# Mutating a minibinder against a bacterial Acb2/Tad1 hairpin domain-containing protein

Target sequence: MNPLNEKLRVVACDNPQYGIQCAEYKVFQFDHPDHIMLEHFHFQRGSEAYNGVNGITNEVLLAIVQDRLKGYQAGLFACRENALALTKIEEALMWLHYRSRDRLARGVEGTDKA

Starting minibinder, 90 residues: MSREARAWEALGRAVEEVARRAGVEAELYRILYWEGDEPFDVKEDDNGVFYIYIGGQPFLVMFESKSEERLEEAAEIFRALAEALAERFA

This is the structural model for those sequences.
Amino acid sequence: MNPLNEKLRVVACDNPQYGIQCAEYKVFQFDHPDHIMLEHFHFQRGSEAYNGVNGITNEVLLAIVQDRLKGYQAGLFACRENALALTKIEEALMWLHYRSRDRLARGVEGTDKA
Amino acid sequence: MSREARAWEALGRAVEEVARRAGVEAELYRILYWEGDEPFDVKEDDNGVFYIYIGGQPFLVMFESKSEERLEEAAEIFRALAEALAERFA
């Protein structure tokens, strides 16, 4: 087991509700007396059409993970497990891109509509 | 309303009440990654941070104050409220 993951706590700052996704997350160093905050994520709140850009997206985080896995695969530590993980991340990005294209064809991308 | 949403709302009200009564700041979070093998009703760590499992969901509650007396009061009140909440959602 990776001992670093045992020292981290990923939390959501919002409650899930109908049609309103959680938009704020934190990562703490859990085993530190002060619970040091290592990361603070702000996702887009509300539609871009009414609110402008005010946060990040799922695709942004997946792109970051993809870049990190590509780094491992380009180096001396390439392995089958990371190659499979990288493929699955790429597949996830493809589905999110497909969803965006479908929503554009229906005229709802960038709105609060499903 | 989902069971998780009801748990968050009830716990949020309890946390707000503790903050008001003890005169402290409070933070409530949902824990997304949990490595524990078994659920628990309430657990308090050495730094006074509470971990509470209700409505099928683990939560993290922190109280903040420069006054140790107010933090101890907050913890005392919260332990009582958290126990009642854990029973309500058991």

The site on this Acb2/Tad1 hairpin domain-containing protein centered on the strand from Leu8 to Ala12, which paired with the binder's backbone at Arg30 and Leu32. Around it lay the target's Cys13 to Pro16 loop, a strand bearing Tyr25, Lys26 and Phe28, and a loop from Phe30 to His35. All structures and binding effects described here were computed, not measured. Each step was compared with the parent sequence, meaning the best design up to that point.

## Step 1: R30N

R30N, in the binder's first strand, ranked lower and was discarded. Asparagine kept the backbone hydrogen bond to target Ala12, but lost arginine's packing against Ala12 and Pro16 and its hydrogen bond to the Asp14 backbone. The shorter side chain probably could not reach along that loop.

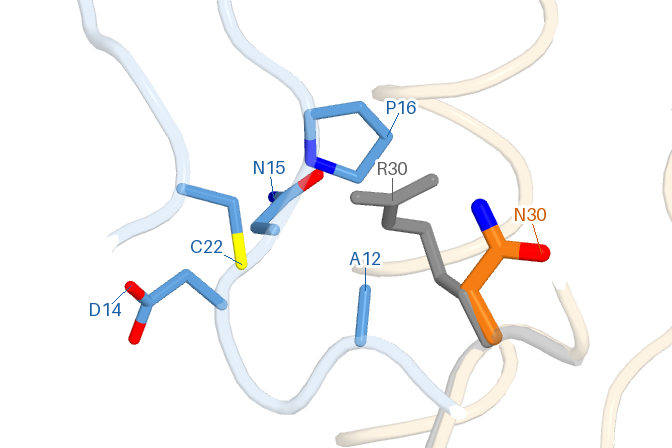
R30N near target Ala12, Asp14 and Pro16, with the old side chain in gray, the new one in orange and target residues in blue. Dashes in these pictures mark polar contacts in a single prediction; only those that persist from model to model count as bonds in the text.

## Step 2: Y29F and L32G

Together, Y29F and L32G were predicted to impair binding severely. In the parent sequence, Tyr29 lay against target Val11, Cys13, Lys26 and Phe28 and hydrogen-bonded to Lys26, while Leu32, just past the strand, covered target Val10 to Ala12 and Tyr25. The variant could not be placed reliably on the target. Losing the hydroxyl, the leucine side chain or both could have been responsible.

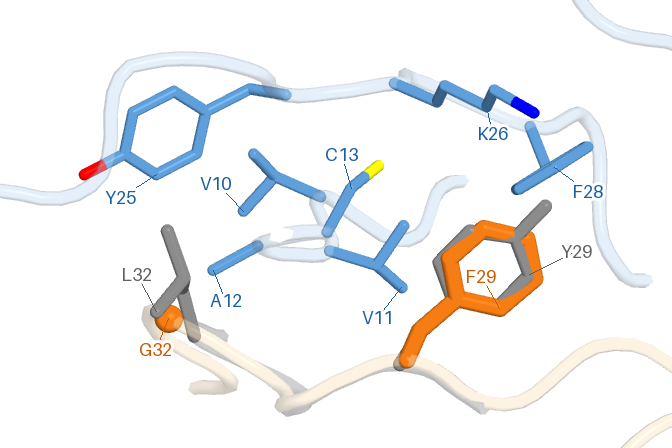
Y29F and L32G with target Val10 to Cys13, Tyr25, Lys26 and Phe28.

## Step 3: Y29L

Y29L alone ranked far lower, again without a dependable binding pose. Leucine is hydrophobic but offers neither a flat ring nor a hydroxyl for target Lys26, suggesting that hydrophobicity was not enough here.

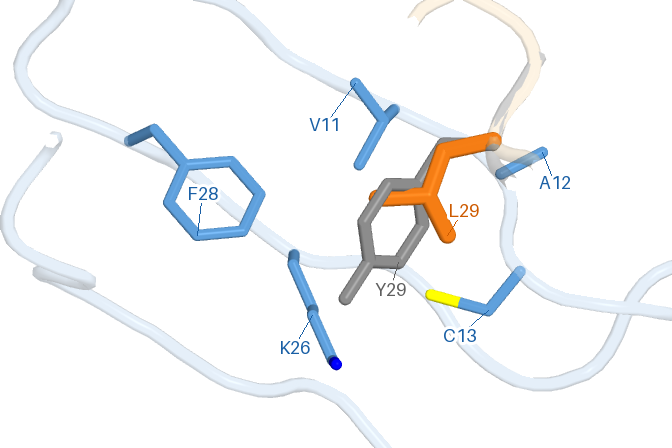
Y29L among target Val11, Cys13, Lys26 and Phe28.

## Step 4: I31L

Predicted affinity increased with I31L, in the first strand, and it entered the parent sequence. Isoleucine had only grazed target Arg9 to Val11, whereas leucine rested against Arg9, and binder Tyr51 gained a hydrogen bond to that arginine. Moving the branch point one carbon outward may have improved the fit against arginine's aliphatic stem.

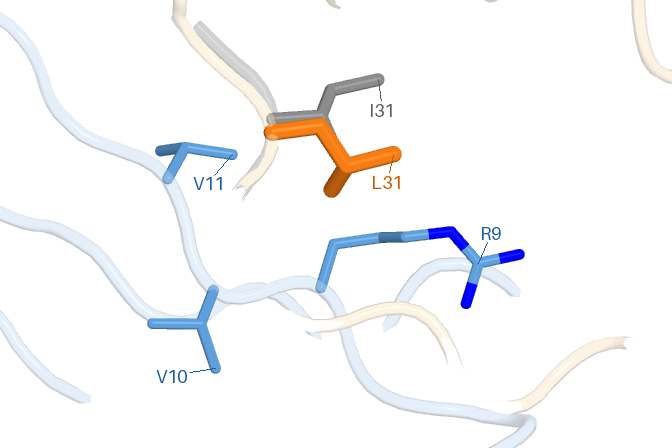
I31L beside target Arg9, Val10 and Val11.

## Step 5: E35A and L60F

The combination of E35A and L60F was predicted to be deleterious. In the loop after the first strand, Ala35 touched target Asn5 and Glu6 but gave up glutamate's Met1 contact and hydrogen bond to Asn5. On the fourth strand, Phe60 added target Val11 and Phe28 to leucine's Arg9 contact, while binder Tyr51 lost its packing against Arg9. The larger ring may have disturbed its neighbors, but neither mutation was tested alone.

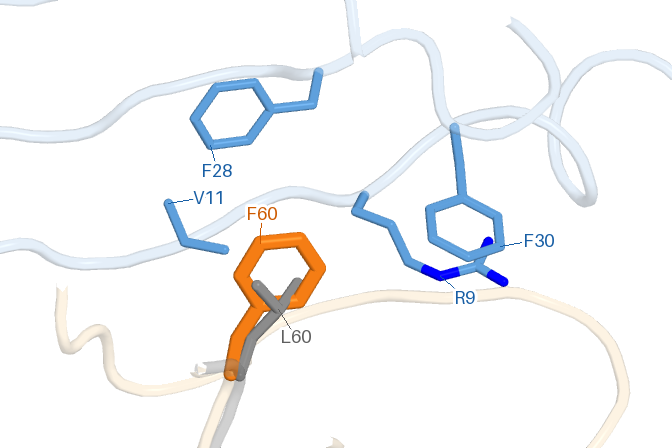
L60F with target Arg9, Val11, Phe28 and Phe30.

## Step 6: N47Y

N47Y, in a binder loop, was predicted to be neutral and was not kept. Asparagine had hydrogen-bonded to the backbone of target Phe30 and touched Pro33 and His35. Tyrosine bonded to the Asp31 backbone instead and lay along Asp31 to Pro33, apparently an even trade.

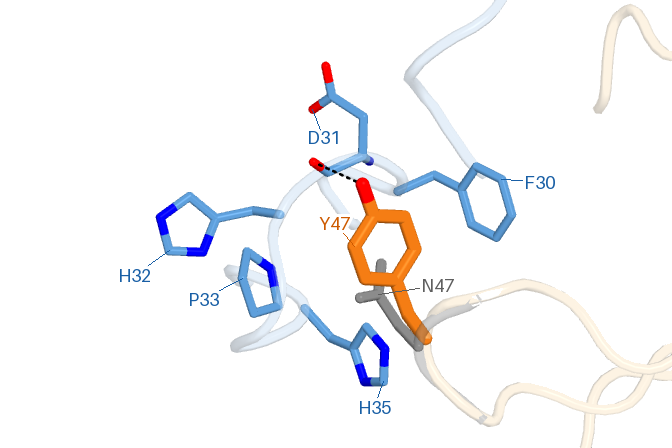
N47Y against the target loop residues Phe30 to Pro33 and His35.

## Step 7: E4N and E35G

E4N with E35G left the ranking essentially unchanged. Binder position 4, in the first helix, stayed at the fringe of the interface. Gly35 lost glutamate's hydrogen bond to target Asn5 and only brushed that region, which suggested that the bond was dispensable.

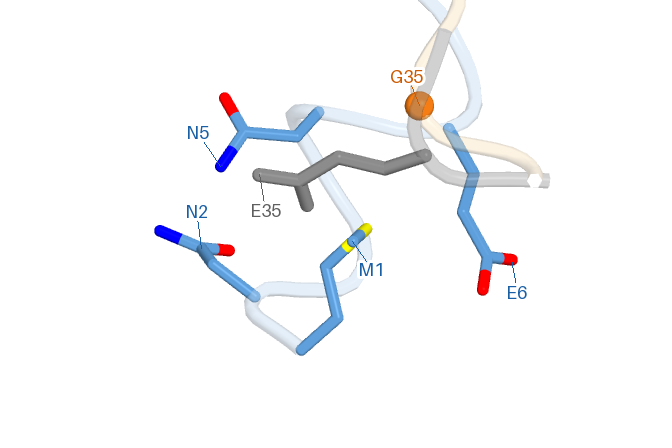
E35G near target Met1, Asn5 and Glu6.

## Step 8: S2D and A5E

The N-terminal mutations S2D and A5E ranked level with the parent sequence. Binder position 2 made no lasting contact in either form, while Glu5 reached target Gln17, beyond alanine's range. Binder Arg30 gained contact with target Asn15, but binder Leu32 and Tyr51 lost some packing, so the changes may have canceled.

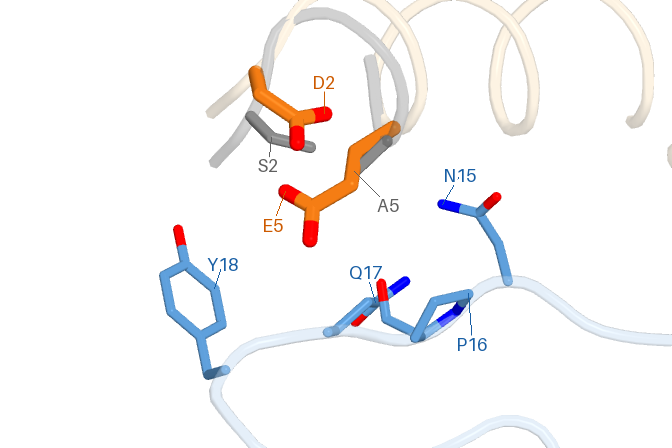
A5E and S2D with target Asn15 to Tyr18.

## Step 9: W8S

With W8S, in the first helix, predicted affinity decreased. Tryptophan had leaned on target Asp14 and Asn15, whereas serine scarcely reached Asn15. The broad indole probably covered this loop in a way a small side chain could not.

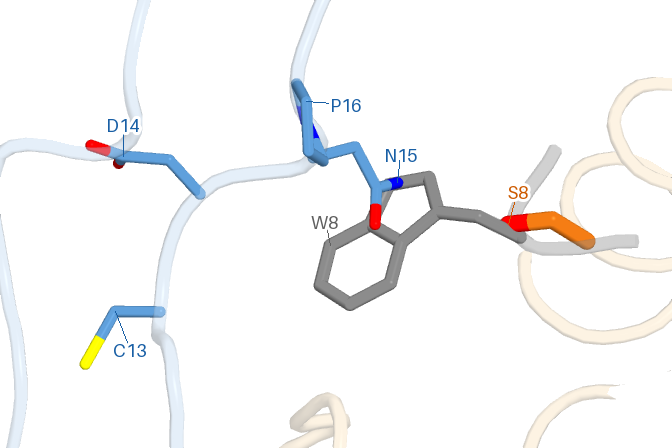
W8S beside target Cys13 to Pro16.

## Step 10: E9D

E9D, in the same helix, was predicted to be neutral. The shorter aspartate lost glutamate's hydrogen bond to target Asn15. Surface hydrogen bonds compete with water, which may explain why this one counted for little.

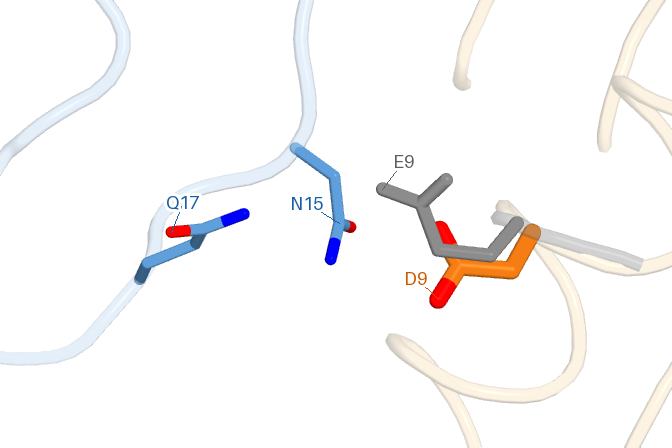
E9D near target Asn15 and Gln17.

## Step 11: V15A and Y33N

V15A and Y33N were jointly predicted to improve binding, and both joined I31L in the parent sequence. Binder Tyr33 had touched target Asn5 and Val10; Asn33 hydrogen-bonded to the backbones of Leu8 and Val10 and sat against Arg9 and Val10. An amide can both donate and accept hydrogen bonds, which suits an exposed strand edge. Binder position 15, in the first helix, had no persistent target contact, but an indirect contribution from V15A could not be excluded.

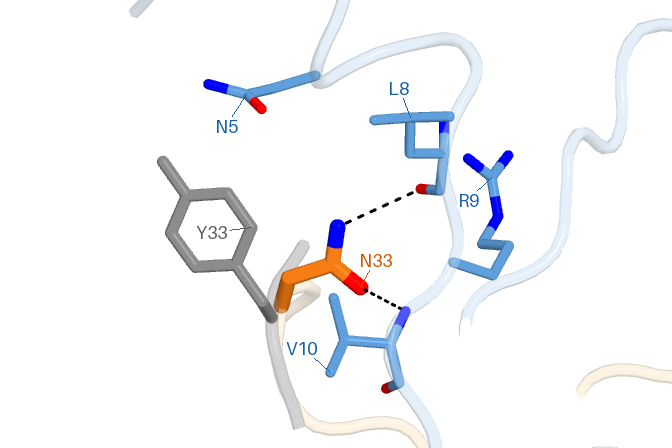
Y33N with target Asn5, Leu8, Arg9 and Val10.

## Step 12: Y29Q

Y29Q was predicted to be strongly deleterious, and no trustworthy pose emerged. Glutamine can form hydrogen bonds, but presumably could not replace the ring lying across target Val11, Cys13, Lys26 and Phe28.

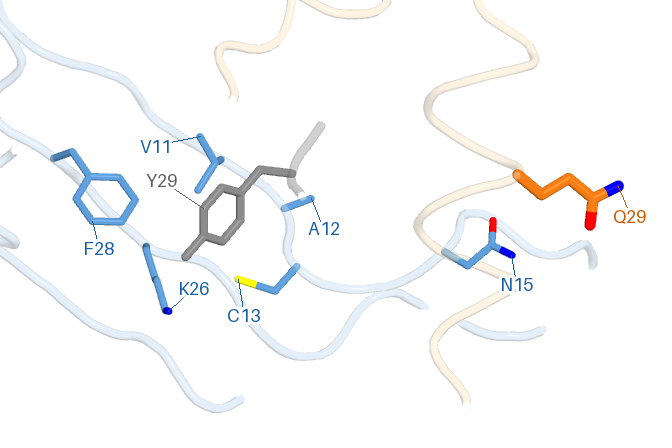
Y29Q, laid onto the pose of the parent sequence, with target Val11, Cys13, Lys26 and Phe28.

## Step 13: N47Y and L60M

Pairing N47Y with L60M made little difference to predicted affinity, and neither was retained. Tyr47 again moved its side-chain hydrogen bond to the target's Asp31 backbone and spread along that loop. Met60 reached target Arg9, Val11 and Phe28 as well as Phe30, while binder Trp34 lost its contact with Arg9. Broader contact did not translate into a higher rank.

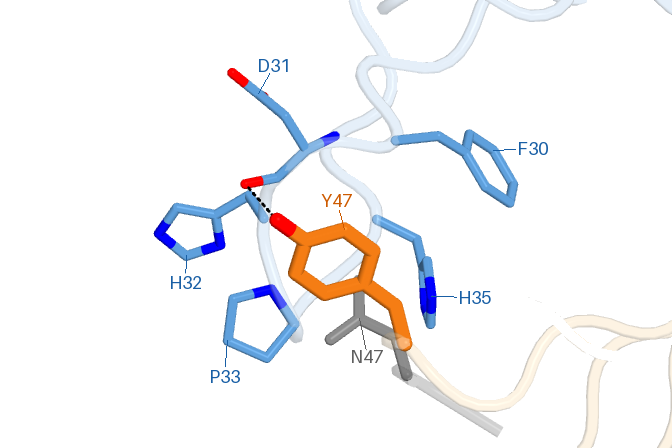
N47Y alongside target Phe30 to Pro33 and His35.

## Step 14: E4F and N33D

The variant carrying E4F and N33D ranked lower. Phe4 lost glutamate's contact with target Pro16, and Asp33 held none of asparagine's contacts with Leu8 to Val10. A carboxylate cannot donate a hydrogen bond to a backbone carbonyl, making N33D a plausible cause, although E4F may have contributed.

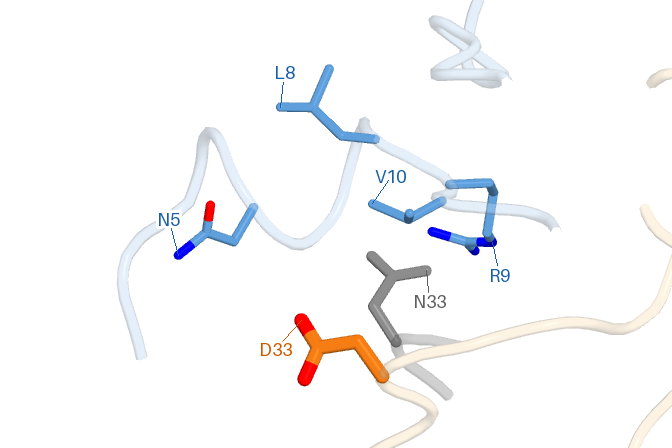
N33D near target Leu8, Arg9 and Val10.

## Step 15: E4W and Y29V

Predicted affinity decreased sharply with E4W and Y29V. Trp4 only skimmed target Pro16, and Val29 kept Val11 and Cys13 but lost Lys26 and Phe28. A new salt bridge from binder Glu27 to target Lys26 did not compensate. Given the earlier single mutations, losing Tyr29 was the likelier cause.

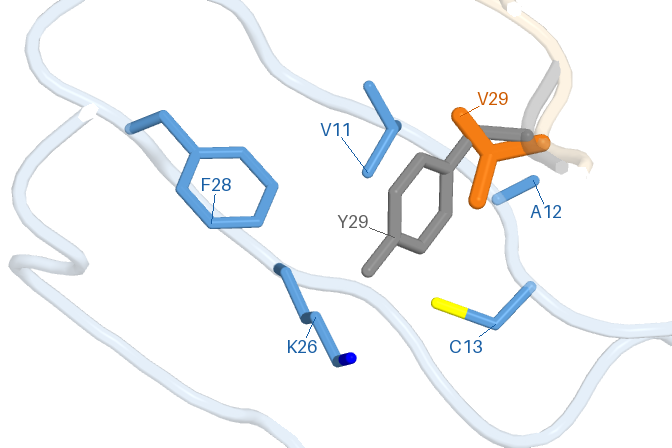
Y29V with target Val11, Cys13, Lys26 and Phe28.

## Step 16: Y29N and R30F

Y29N plus R30F ranked far lower than the parent sequence. Like valine, Asn29 touched target Val11 and Cys13 but fell short of Lys26 and Phe28. Phe30 in the binder preserved the backbone pairing with target Ala12 but lost Pro16. The missing tyrosine probably dominated, though the two effects were not separated.

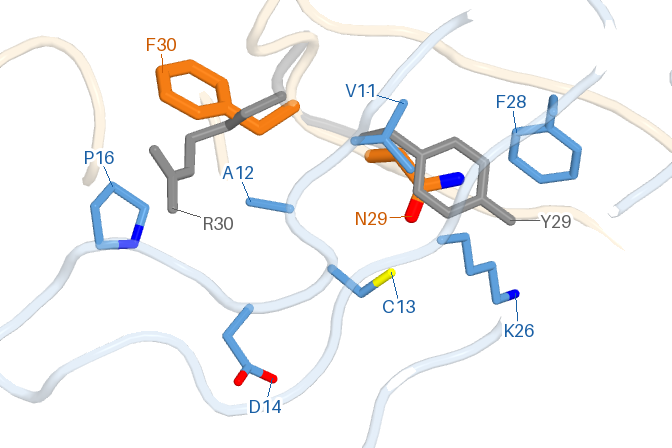
R30F and Y29N with target Val11 to Asp14, Pro16, Lys26 and Phe28.

## Step 17: W34H

The loop mutation W34H was predicted to be neutral and was not adopted. Histidine maintained tryptophan's contact with target Arg9 and added hydrogen bonds to Arg9 and the Leu8 backbone. The cost of stripping water from those polar groups may have offset the gain.

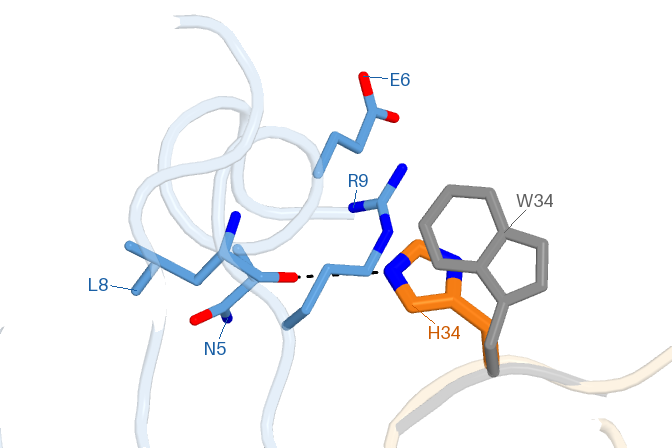
W34H beside target Leu8 and Arg9.

## The final design: V15A, I31L and Y33N

The best design came from step 11 and ranked far higher than the start, with a confidently predicted interface.

Final sequence: MSREARAWEALGRAAEEVARRAGVEAELYRLLNWEGDEPFDVKEDDNGVFYIYIGGQPFLVMFESKSEERLEEAAEIFRALAEALAERFA

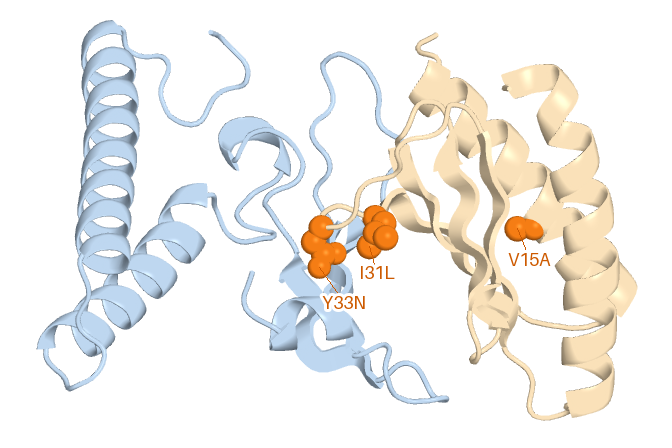
The final complex, with the target in pale blue, the binder in pale orange and the V15A, I31L and Y33N side chains as orange spheres.

## What this target wanted from a binder

The predictions favored backbone pairing from binder positions 30 and 32 to target Ala12 and Val10, anchored by Tyr29, whose ring and hydroxyl reached across to target Lys26 and Phe28. Along that binder segment they preferred a long arginine at 30, leucine over isoleucine at 31 and, judging from paired mutations, a neutral amide at 33. Leu32 supplied hydrophobic cover but was never tested alone. Binder Trp8 provided a large ring for the target's Cys13 to Pro16 loop, while binder Asn47, Val49, Tyr51, Leu60 and Met62 gathered around target Phe30 and His35.

The clearest thing to avoid was replacing Tyr29, since every variant without it ranked far lower. The predictions also disfavored serine at 8, asparagine at 30 and the combinations containing Gly32, Asp33 or Phe60. Binder positions 2, 4, 5, 9, 34, 35 and 47 tolerated at least some change, as did 60 with methionine, but extra contacts there brought no predicted benefit.